# Replacements in a minibinder against the HicA toxin

The target is HicA, the toxin of a bacterial toxin-antitoxin system.

Target sequence: MVSTKHKKIYDKIFKDPITPIDWPKIESMLVALGAEVEETKGSGVSFFLNNVQANFHRPHPGNEAKRYVVKKLREFLTAAQVRFDSDDGGN

Starting binder: SRRRRLKRKFLSLVREAEEAVENDEDPEPLMKAMIEALFELKKELELTPEDIRELDSMIENIDLMMEDIPDGAPKEDKLEFLRDQRKQMEELN

Structure prediction before any mutation:
Amino acid sequence: MVSTKHKKIYDKIFKDPITPIDWPKIESMLVALGAEVEETKGSGVSFFLNNVQANFHRPHPGNEAKRYVVKKLREFLTAAQVRFDSDDGGN
Amino acid sequence: SRRRRLKRKFLSLVREAEEAVENDEDPEPLMKAMIEALFELKKELELTPEDIRELDSMIENIDLMMEDIPDGAPKEDKLEFLRDQRKQMEELN
Repeated sequence: MVSTKHKKIYDKIFKDPITPIDWPKIESMLVALGAEVEETKGSGVSFFLNNVQANFHRPHPGNEAKRYVVKKLREFLTAAQVRFDSDDGGN
Repeated sequence: SRRRRLKRKFLSLVREAEEAVENDEDPEPLMKAMIEALFELKKELELTPEDIRELDSMIENIDLMMEDIPDGAPKEDKLEFLRDQRKQMEELN
């Protein structure tokens, strides 16, 4: 279920300057947005959302997505046309 | 085999890049060579679609990390990234 905390993570992803973001919170947000999750080899994970796929690796050690990962998330969410108000009749 | 040789080439480049970072040297030339080795690997026969997606992801990640280096990526983040590349290559069939 999408919540205020998920919107907060989304906003943090797109806020400059980029700061590291807790990966479990990012993953929770993606799942709440309806992303399908596939575990791949090792720490690999694939997300499928709105006919867009992106591949990531969960952080090790630690829990934070670094700057380059956040940039990759921006590209994924933009390509998937993610909006928290997606039911407002835009399409 | 050629695939195994290319994997060893990539792993050697990762080790050299780690040494450059540890010595406060610019790893970018070595990271570009890592990308070239990944493109060579993509041309190998018998790759699964999953293998191709993983190689494409690694190329993208290296490109994005190279952008962060002039923006002051911490030494520890660069080393963690490079160790991750080694692990991901070792997991590739």

All structures and binding effects here are computed rather than measured, and the predictions may be mistaken.

## Met65 to Ser

Imagine a mutant that differs from the starting binder, the first parent, only by Met65 to Ser. How would its affinity compare?

Its predicted affinity is lower, so the parent stays. Met65, in binder helix 3, rests against the target's Tyr68, which serine hardly reaches. The ring probably benefits from a longer, nonpolar neighbour.

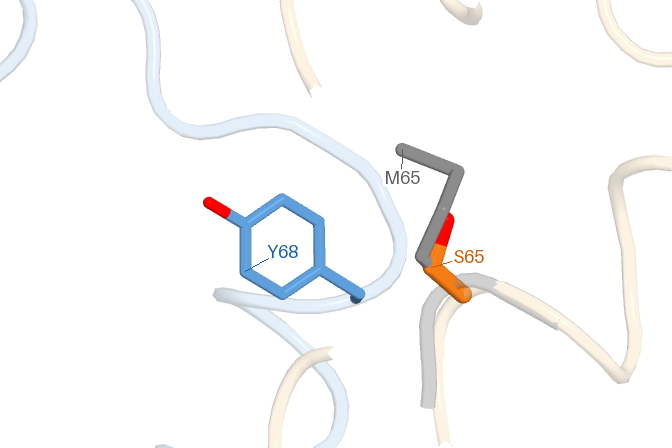
Met65 to Ser beside target Tyr68, with the old side chain gray, the new one orange and target residues blue. Only one of the repeated predictions is pictured each time, with dashes for its possible hydrogen bonds; only those that persist from model to model count as bonds in the text.

## Ala73 to Glu

Would the Ala73 to Glu mutant be preferred over the parent?

Yes, it is predicted to bind better and becomes the parent. In the binder loop between helices 3 and 4, alanine makes no lasting target contact, while glutamate grazes the target's Arg67. Opposite charges may explain the gain despite so light a touch.

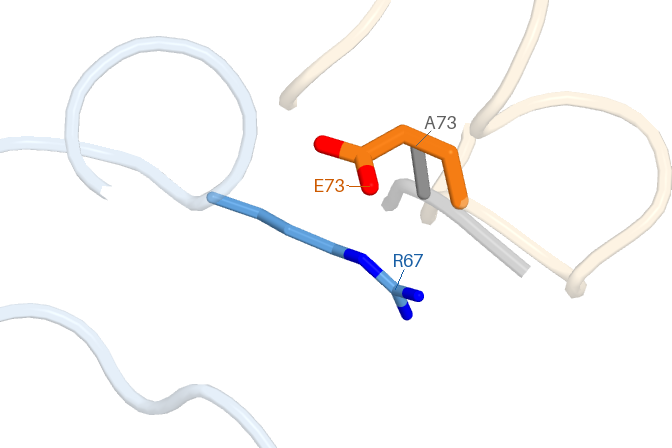
Ala73 to Glu, with target Arg67.

## Pro49 to Glu

Say we put Pro49 to Glu into the binder. Gain, loss or no real change?

No real change is predicted, and the proline stays. Neither side chain at this helix 3 position keeps any contact with the target.

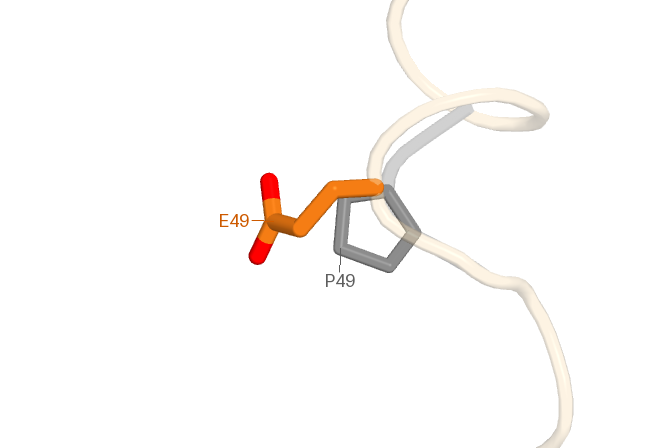
Pro49 to Glu, with no target residue close enough to draw.

## Met65 to Trp, Asp71 to Gln, Glu73 to Trp

With these replacements, would you call the binder stronger or weaker?

Much weaker in the prediction, so they are dropped. Trp65 still meets the target's Tyr68, and Trp73 lies against that ring and target Lys66. However, Gln71 loses the loop's salt bridge to target Arg67, and binder Asp51 loses its bridge to target Lys41. Removing both acids near Arg67 is a plausible cause, though the added bulk could also matter.

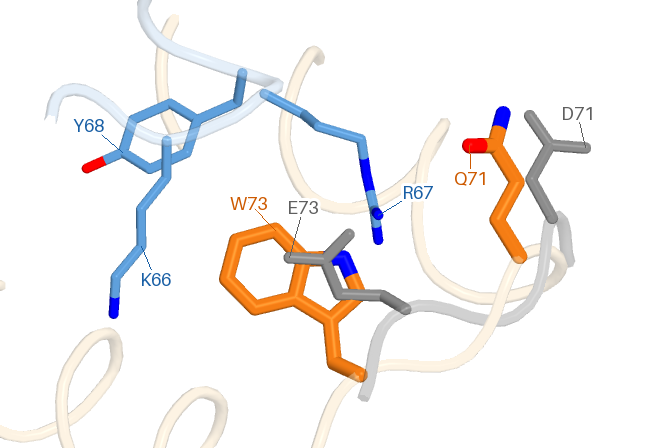
Glu73 to Trp and Asp71 to Gln, with target Lys66, Arg67 and Tyr68.

## Glu60 to Asp, Glu73 to Tyr

How would a mutant with these replacements compare in affinity?

Its computed affinity is far lower, and the parent stands. Glu60, in helix 3, lies along the target's Lys72, close to the like charge of target Glu75. The shorter aspartate keeps the charge but scarcely reaches the lysine. Tyr73 gives up the loop's acid and only skims target Lys66, Arg67 and Tyr68. Either replacement could be responsible.

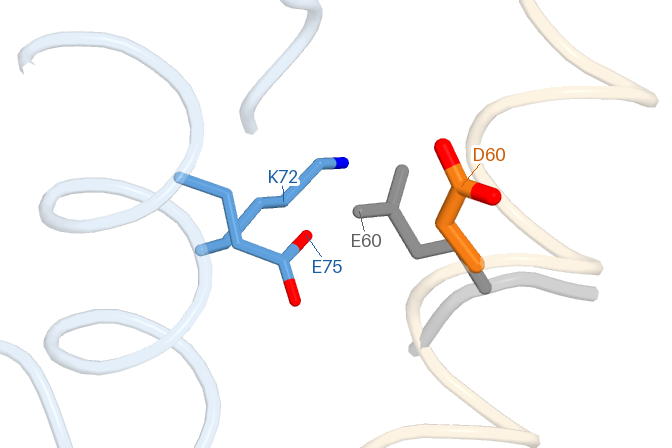
Glu60 to Asp, with target Lys72 and Glu75.

## Glu60 to Gln, Gln85 to Met

Would this mutant be preferred for engaging the target?

Yes, it is expected to bind better, and both replacements carry forward. Gln60 keeps glutamate's length and its contact with target Lys72, while its neutral amide hydrogen-bonds to target Glu75. Turning a repulsion into a bond is the likeliest explanation. Position 85, in helix 4, stays clear of the target, but its share is not isolated.

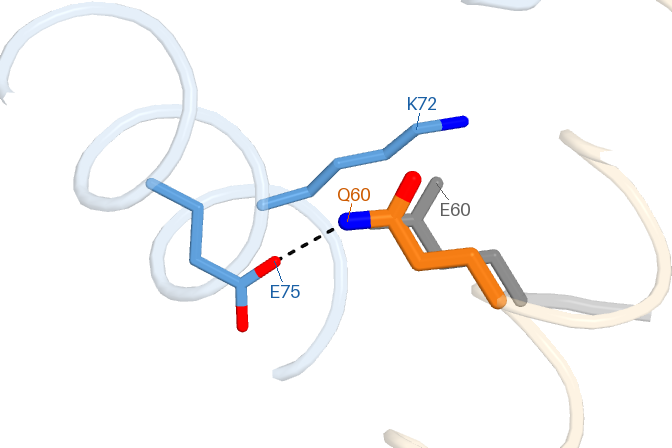
Glu60 to Gln, with target Lys72 and Glu75.

## Leu64 to Phe, Met65 to Arg, Phe81 to Tyr

Say we make these replacements together. Does binding gain, lose or hold steady?

A large loss is predicted, and the parent stays. The mutant cannot be placed reliably on the target, so its contacts are unknown. In the parent, Leu64 and Met65 of helix 3 and Phe81 of helix 4 all touch target Tyr68. Extra bulk, charge or polarity may disrupt this nonpolar cluster.

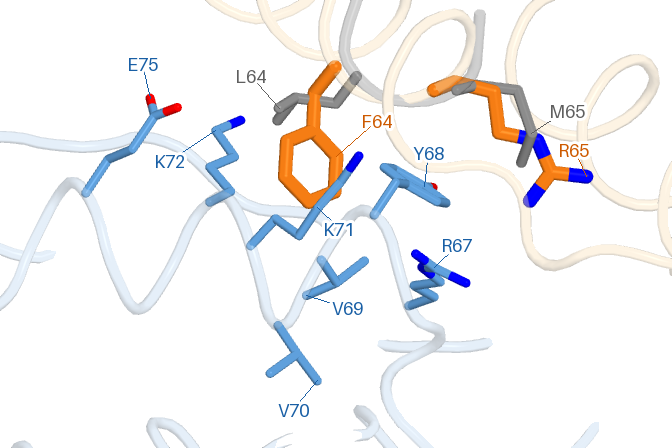
Leu64 to Phe and Met65 to Arg, laid onto the parent's pose, with target residues including Tyr68, Lys71 and Lys72.

## Leu64 to Ser

Would Leu64 to Ser alone make a stronger or weaker binder?

A much weaker one is predicted, so leucine remains. It nestles among target Tyr68, Lys71 and Lys72. Serine still touches the ring and adds a hydrogen bond to Lys71, but no longer covers the lysines, and binder Asn61 loses its bond to Lys72. Lysine has a long hydrocarbon stem, and burying it seems worth more here than the new bond.

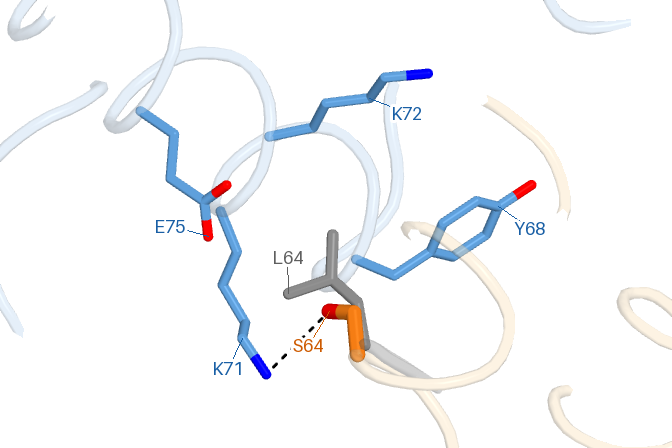
Leu64 to Ser, with target Tyr68, Lys71, Lys72 and Glu75.

## Leu41 to Ile, Asp68 to Phe, Lys87 to Glu

Imagine the parent with these replacements. How would affinity change?

Predicted affinity is higher, and this mutant becomes the parent. In helix 3, Asp68 forms salt bridges with target Arg67 and Lys71. Phenylalanine trades them for a broad contact with those residues plus target Ile18 and Tyr68. In helix 4, Glu87 hydrogen-bonds to target His60, where lysine made no steady contact, and binder Arg83 now engages that histidine too. Position 41, in helix 2, remains outside the interface. Both the nonpolar cover and the new bonds may contribute.

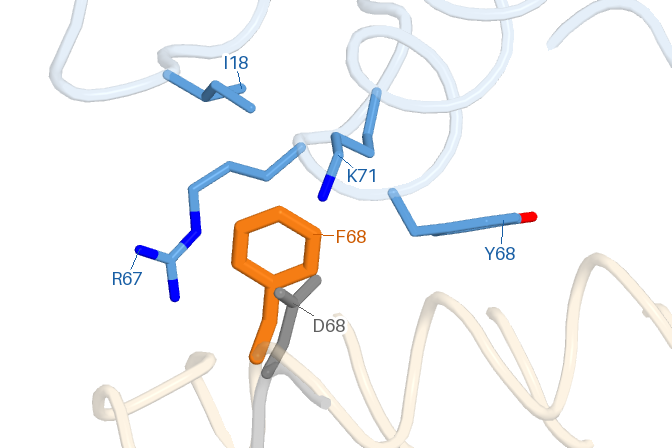
Asp68 to Phe, with target Ile18, Arg67, Tyr68 and Lys71.

## Glu54 to Arg, Glu67 to Asp, Glu87 to Arg

Would this mutant be preferred over the parent?

No, the parent is predicted to bind far better and is kept. In helix 3, Arg54 preserves the hydrogen bond to target His57 and adds one to the backbone of target Lys41, while Asp67 preserves the salt bridge to target Lys71. But Arg87 only brushes target His60, and binder Arg83 lets go of it. That loss may be the cause, as may adding positive charge against a basic surface.

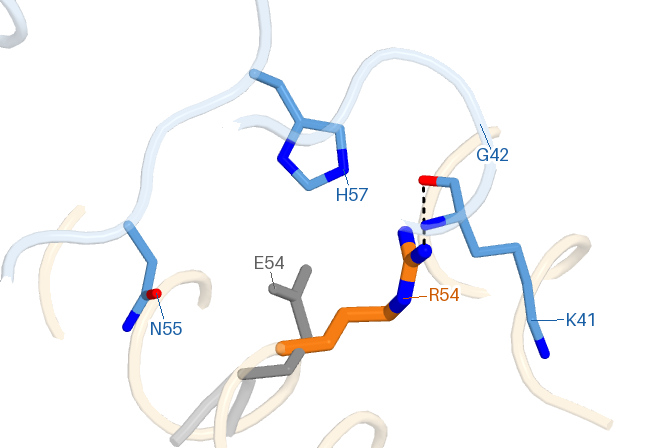
Glu54 to Arg, with target Lys41, Gly42, Asn55 and His57.

## Arg53 to Gln

Say we introduce Arg53 to Gln. Gain, loss or neither?

Neither, by prediction, and the parent stays. This helix 3 arginine has only glancing contact with Gln53 and Asn55 on a target strand. Glutamine hydrogen-bonds to the target's Gln53, but perhaps does little more than replace bonds to water.

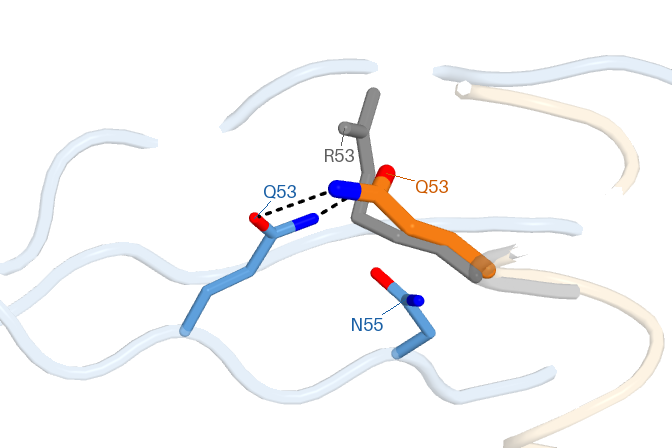
Binder Arg53 to Gln, with target Gln53 and Asn55.

## Ser57 to Trp, Phe81 to Leu

Would you call the resulting mutant stronger or weaker?

Its modelled binding is much weaker, so it is set aside. Ser57, in helix 3, hydrogen-bonds to target Lys72 and the backbone of target Asn55. Tryptophan gives up these bonds to lie on target Gln53 and Asn55, while Leu81 still touches target Tyr68. Binder Glu54, Asp71 and Asp77 lose polar links as binder Glu80 gains some, suggesting a shifted fit.

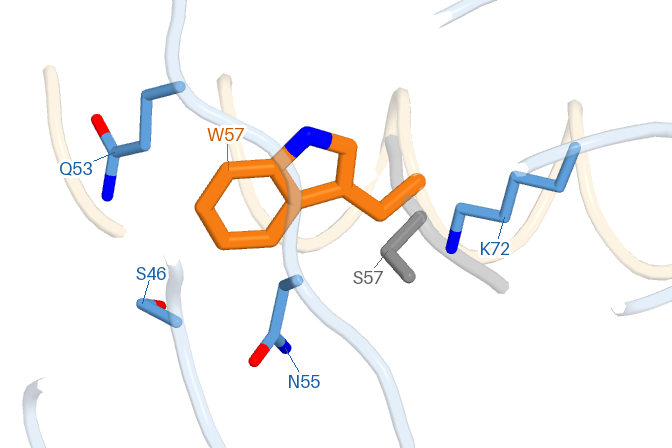
Ser57 to Trp, with target Ser46, Gln53, Asn55 and Lys72.

## Asn61 to Asp, Phe68 to Leu

How would affinity compare with these replacements in helix 3?

Predicted affinity is roughly unchanged, and the parent is retained. Asp61 stays against target Tyr68 and turns asparagine's hydrogen bond with target Lys72 into a salt bridge. Leu68 covers target Arg67, Tyr68 and Lys71 but misses Ile18. Both may be harmless, or a gain may offset a loss.

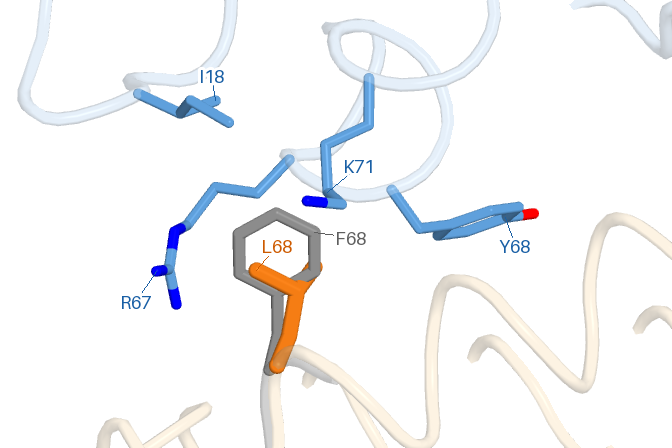
Binder Phe68 to Leu, with target Ile18, Arg67, Tyr68 and Lys71.

## Gln60 to Met, Asp77 to Glu, Phe81 to Leu

Is this mutant preferable for engaging the target?

No, its predicted binding is far worse, and the parent continues. Met60 touches target Lys72 and Glu75 but cannot supply glutamine's hydrogen bond. In helix 4, Glu77 loses aspartate's salt bridge with target Lys66, while Leu81 stays on target Tyr68. Binder Asp71 also parts from target Arg67. The lost polar links probably matter, though no replacement is isolated.

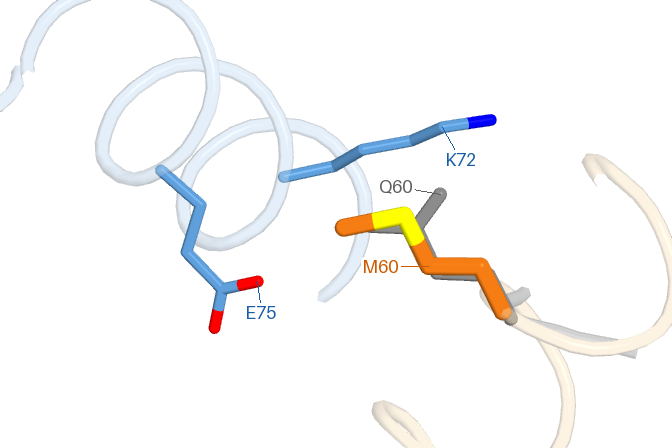
Gln60 to Met, with target Lys72 and Glu75.

## Asn61 to Ile, Glu67 to Leu

Say we build both into the parent. What happens to binding?

A loss is predicted, so neither is kept. Ile61 sits against target Tyr68 and Lys72 without asparagine's hydrogen bond. Leu67 hardly meets target Lys71, which glutamate holds in a salt bridge. The lysines' charged tips appear to need polar partners.

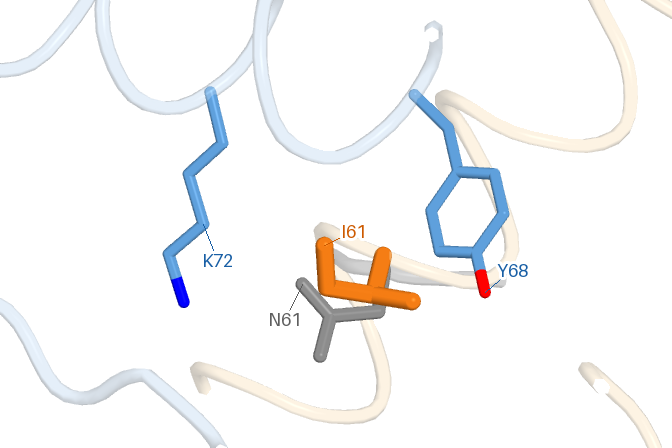
Asn61 to Ile, with target Tyr68 and Lys72.

## Leu64 to Val, Glu80 to Tyr

Do these replacements give a stronger or weaker binder?

A far weaker one is expected, and the parent stays. Val64 touches target Tyr68 and Lys71 but leaves Lys72. In helix 4, Glu80 only skirts target His60, Pro61 and Lys66. Tyrosine presses against them and hydrogen-bonds to that loop's backbone, yet binder Asp71 loses its bridge to target Arg67. The shorter valine or a fit disturbed by tyrosine could outweigh the new contacts.

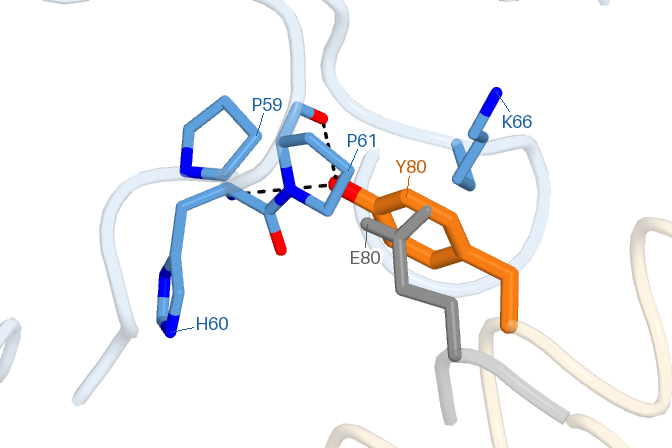
Glu80 to Tyr, with target Pro59, His60, Pro61 and Lys66.

## Ser57 to Trp

Imagine a mutant differing only by Ser57 to Trp. How would its affinity compare?

Its computed affinity is far lower, so serine stays. Tryptophan again rests on target Gln53 and Asn55 at the expense of serine's hydrogen bonds. Binder Glu54 and Glu87 also lose their bonds to target His57 and His60, respectively. This replacement is enough to do the damage, probably because the site is too tight for it.

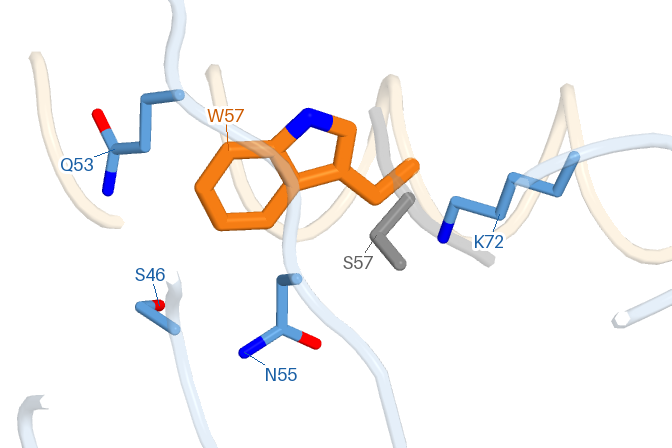
Ser57 to Trp, with target Ser46, Gln53, Asn55 and Lys72.

## Gln60 to Arg, Phe68 to Tyr, Asp77 to Glu

Would this mutant be favored over the parent?

No, it is predicted to bind far less well and is dropped. Arg60 forms a salt bridge with target Glu75 but leaves target Lys72, a like charge. The binder's new Tyr68 keeps target Arg67 and Tyr68 but loses Ile18 and Lys71. Glu77 retains the bridge to target Lys66 this time. Reduced cover of Lys71 and Lys72 may explain the result.

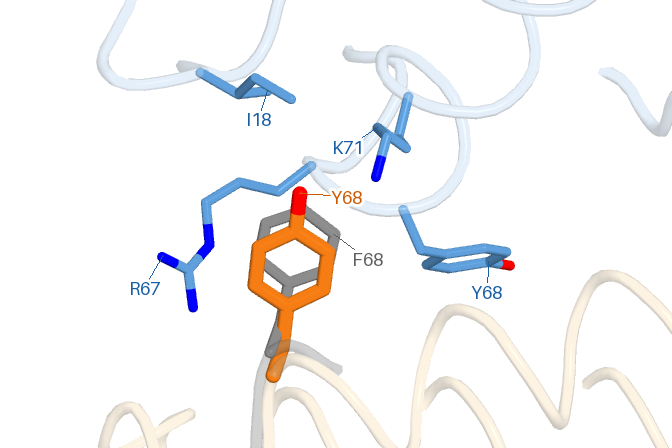
Binder Phe68 to Tyr, with target Ile18, Arg67, Tyr68 and Lys71.

## Ser57 to Trp, Asp77 to Gln, Phe81 to Met

Say we combine these replacements. Gain, loss or no real change?

A large loss is predicted, and the parent remains. No trustworthy binding arrangement emerges, so new contacts cannot be described. Trp57 is already harmful alone. Removing the charge facing target Lys66 and the ring beside target Tyr68 may add to the cost.

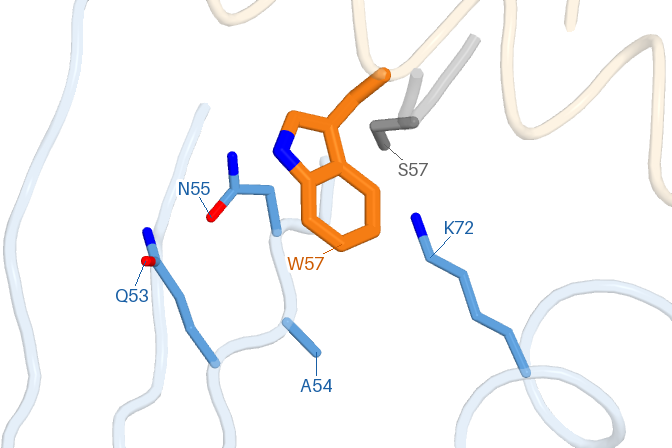
Ser57 to Trp, with target Gln53, Ala54, Asn55 and Lys72.

## What this target wants from a binder

The best design carries Leu41 to Ile, Glu60 to Gln, Asp68 to Phe, Ala73 to Glu, Gln85 to Met and Lys87 to Glu. It is predicted to bind far better than the starting binder, with a confidently modelled interface.

Final binder: SRRRRLKRKFLSLVREAEEAVENDEDPEPLMKAMIEALFEIKKELELTPEDIRELDSMIQNIDLMMEFIPDGEPKEDKLEFLRDMREQMEELN

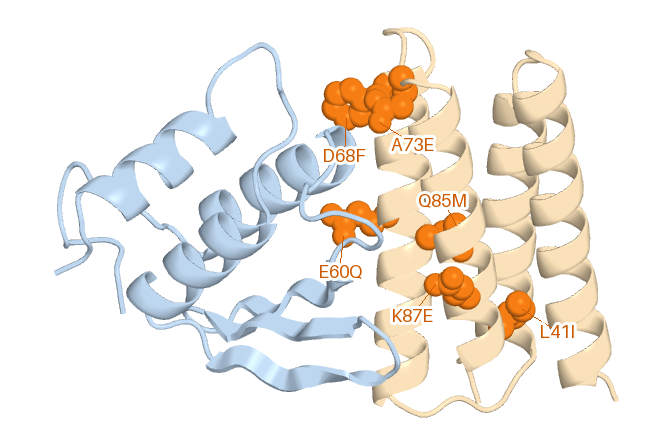
The final complex, with the target pale blue, the binder pale orange and side chains that differ from the start as orange spheres.

The predictions favor nonpolar cover for the target helix bearing Tyr68, Lys71 and Lys72, supplied by binder Leu64, Met65, Phe68 and Phe81. Leucine at 68 appears tolerable, at least alongside Asp61.

Around this patch, they favor acids facing the target's basic residues: binder Glu67 for Lys71, Asp71 and Glu73 for Arg67, and Asp77 for Lys66. In the final model, all of these form salt bridges.

They also favor well-fitted polar groups: small Ser57 for the target's Asn55 backbone and Lys72, Asn61 for Lys72, and neutral Gln60 beside target Glu75. Binder Glu54 and Gln88 meet target His57, while Arg83 and Glu87 hold target His60.

The clearest things to avoid, each predicted to weaken binding on its own, are tryptophan at binder position 57 and serine at 64 or 65. Mutants that strip the loop's acids or put nonpolar residues at 61 and 67 also fare worse, though only combinations were tried.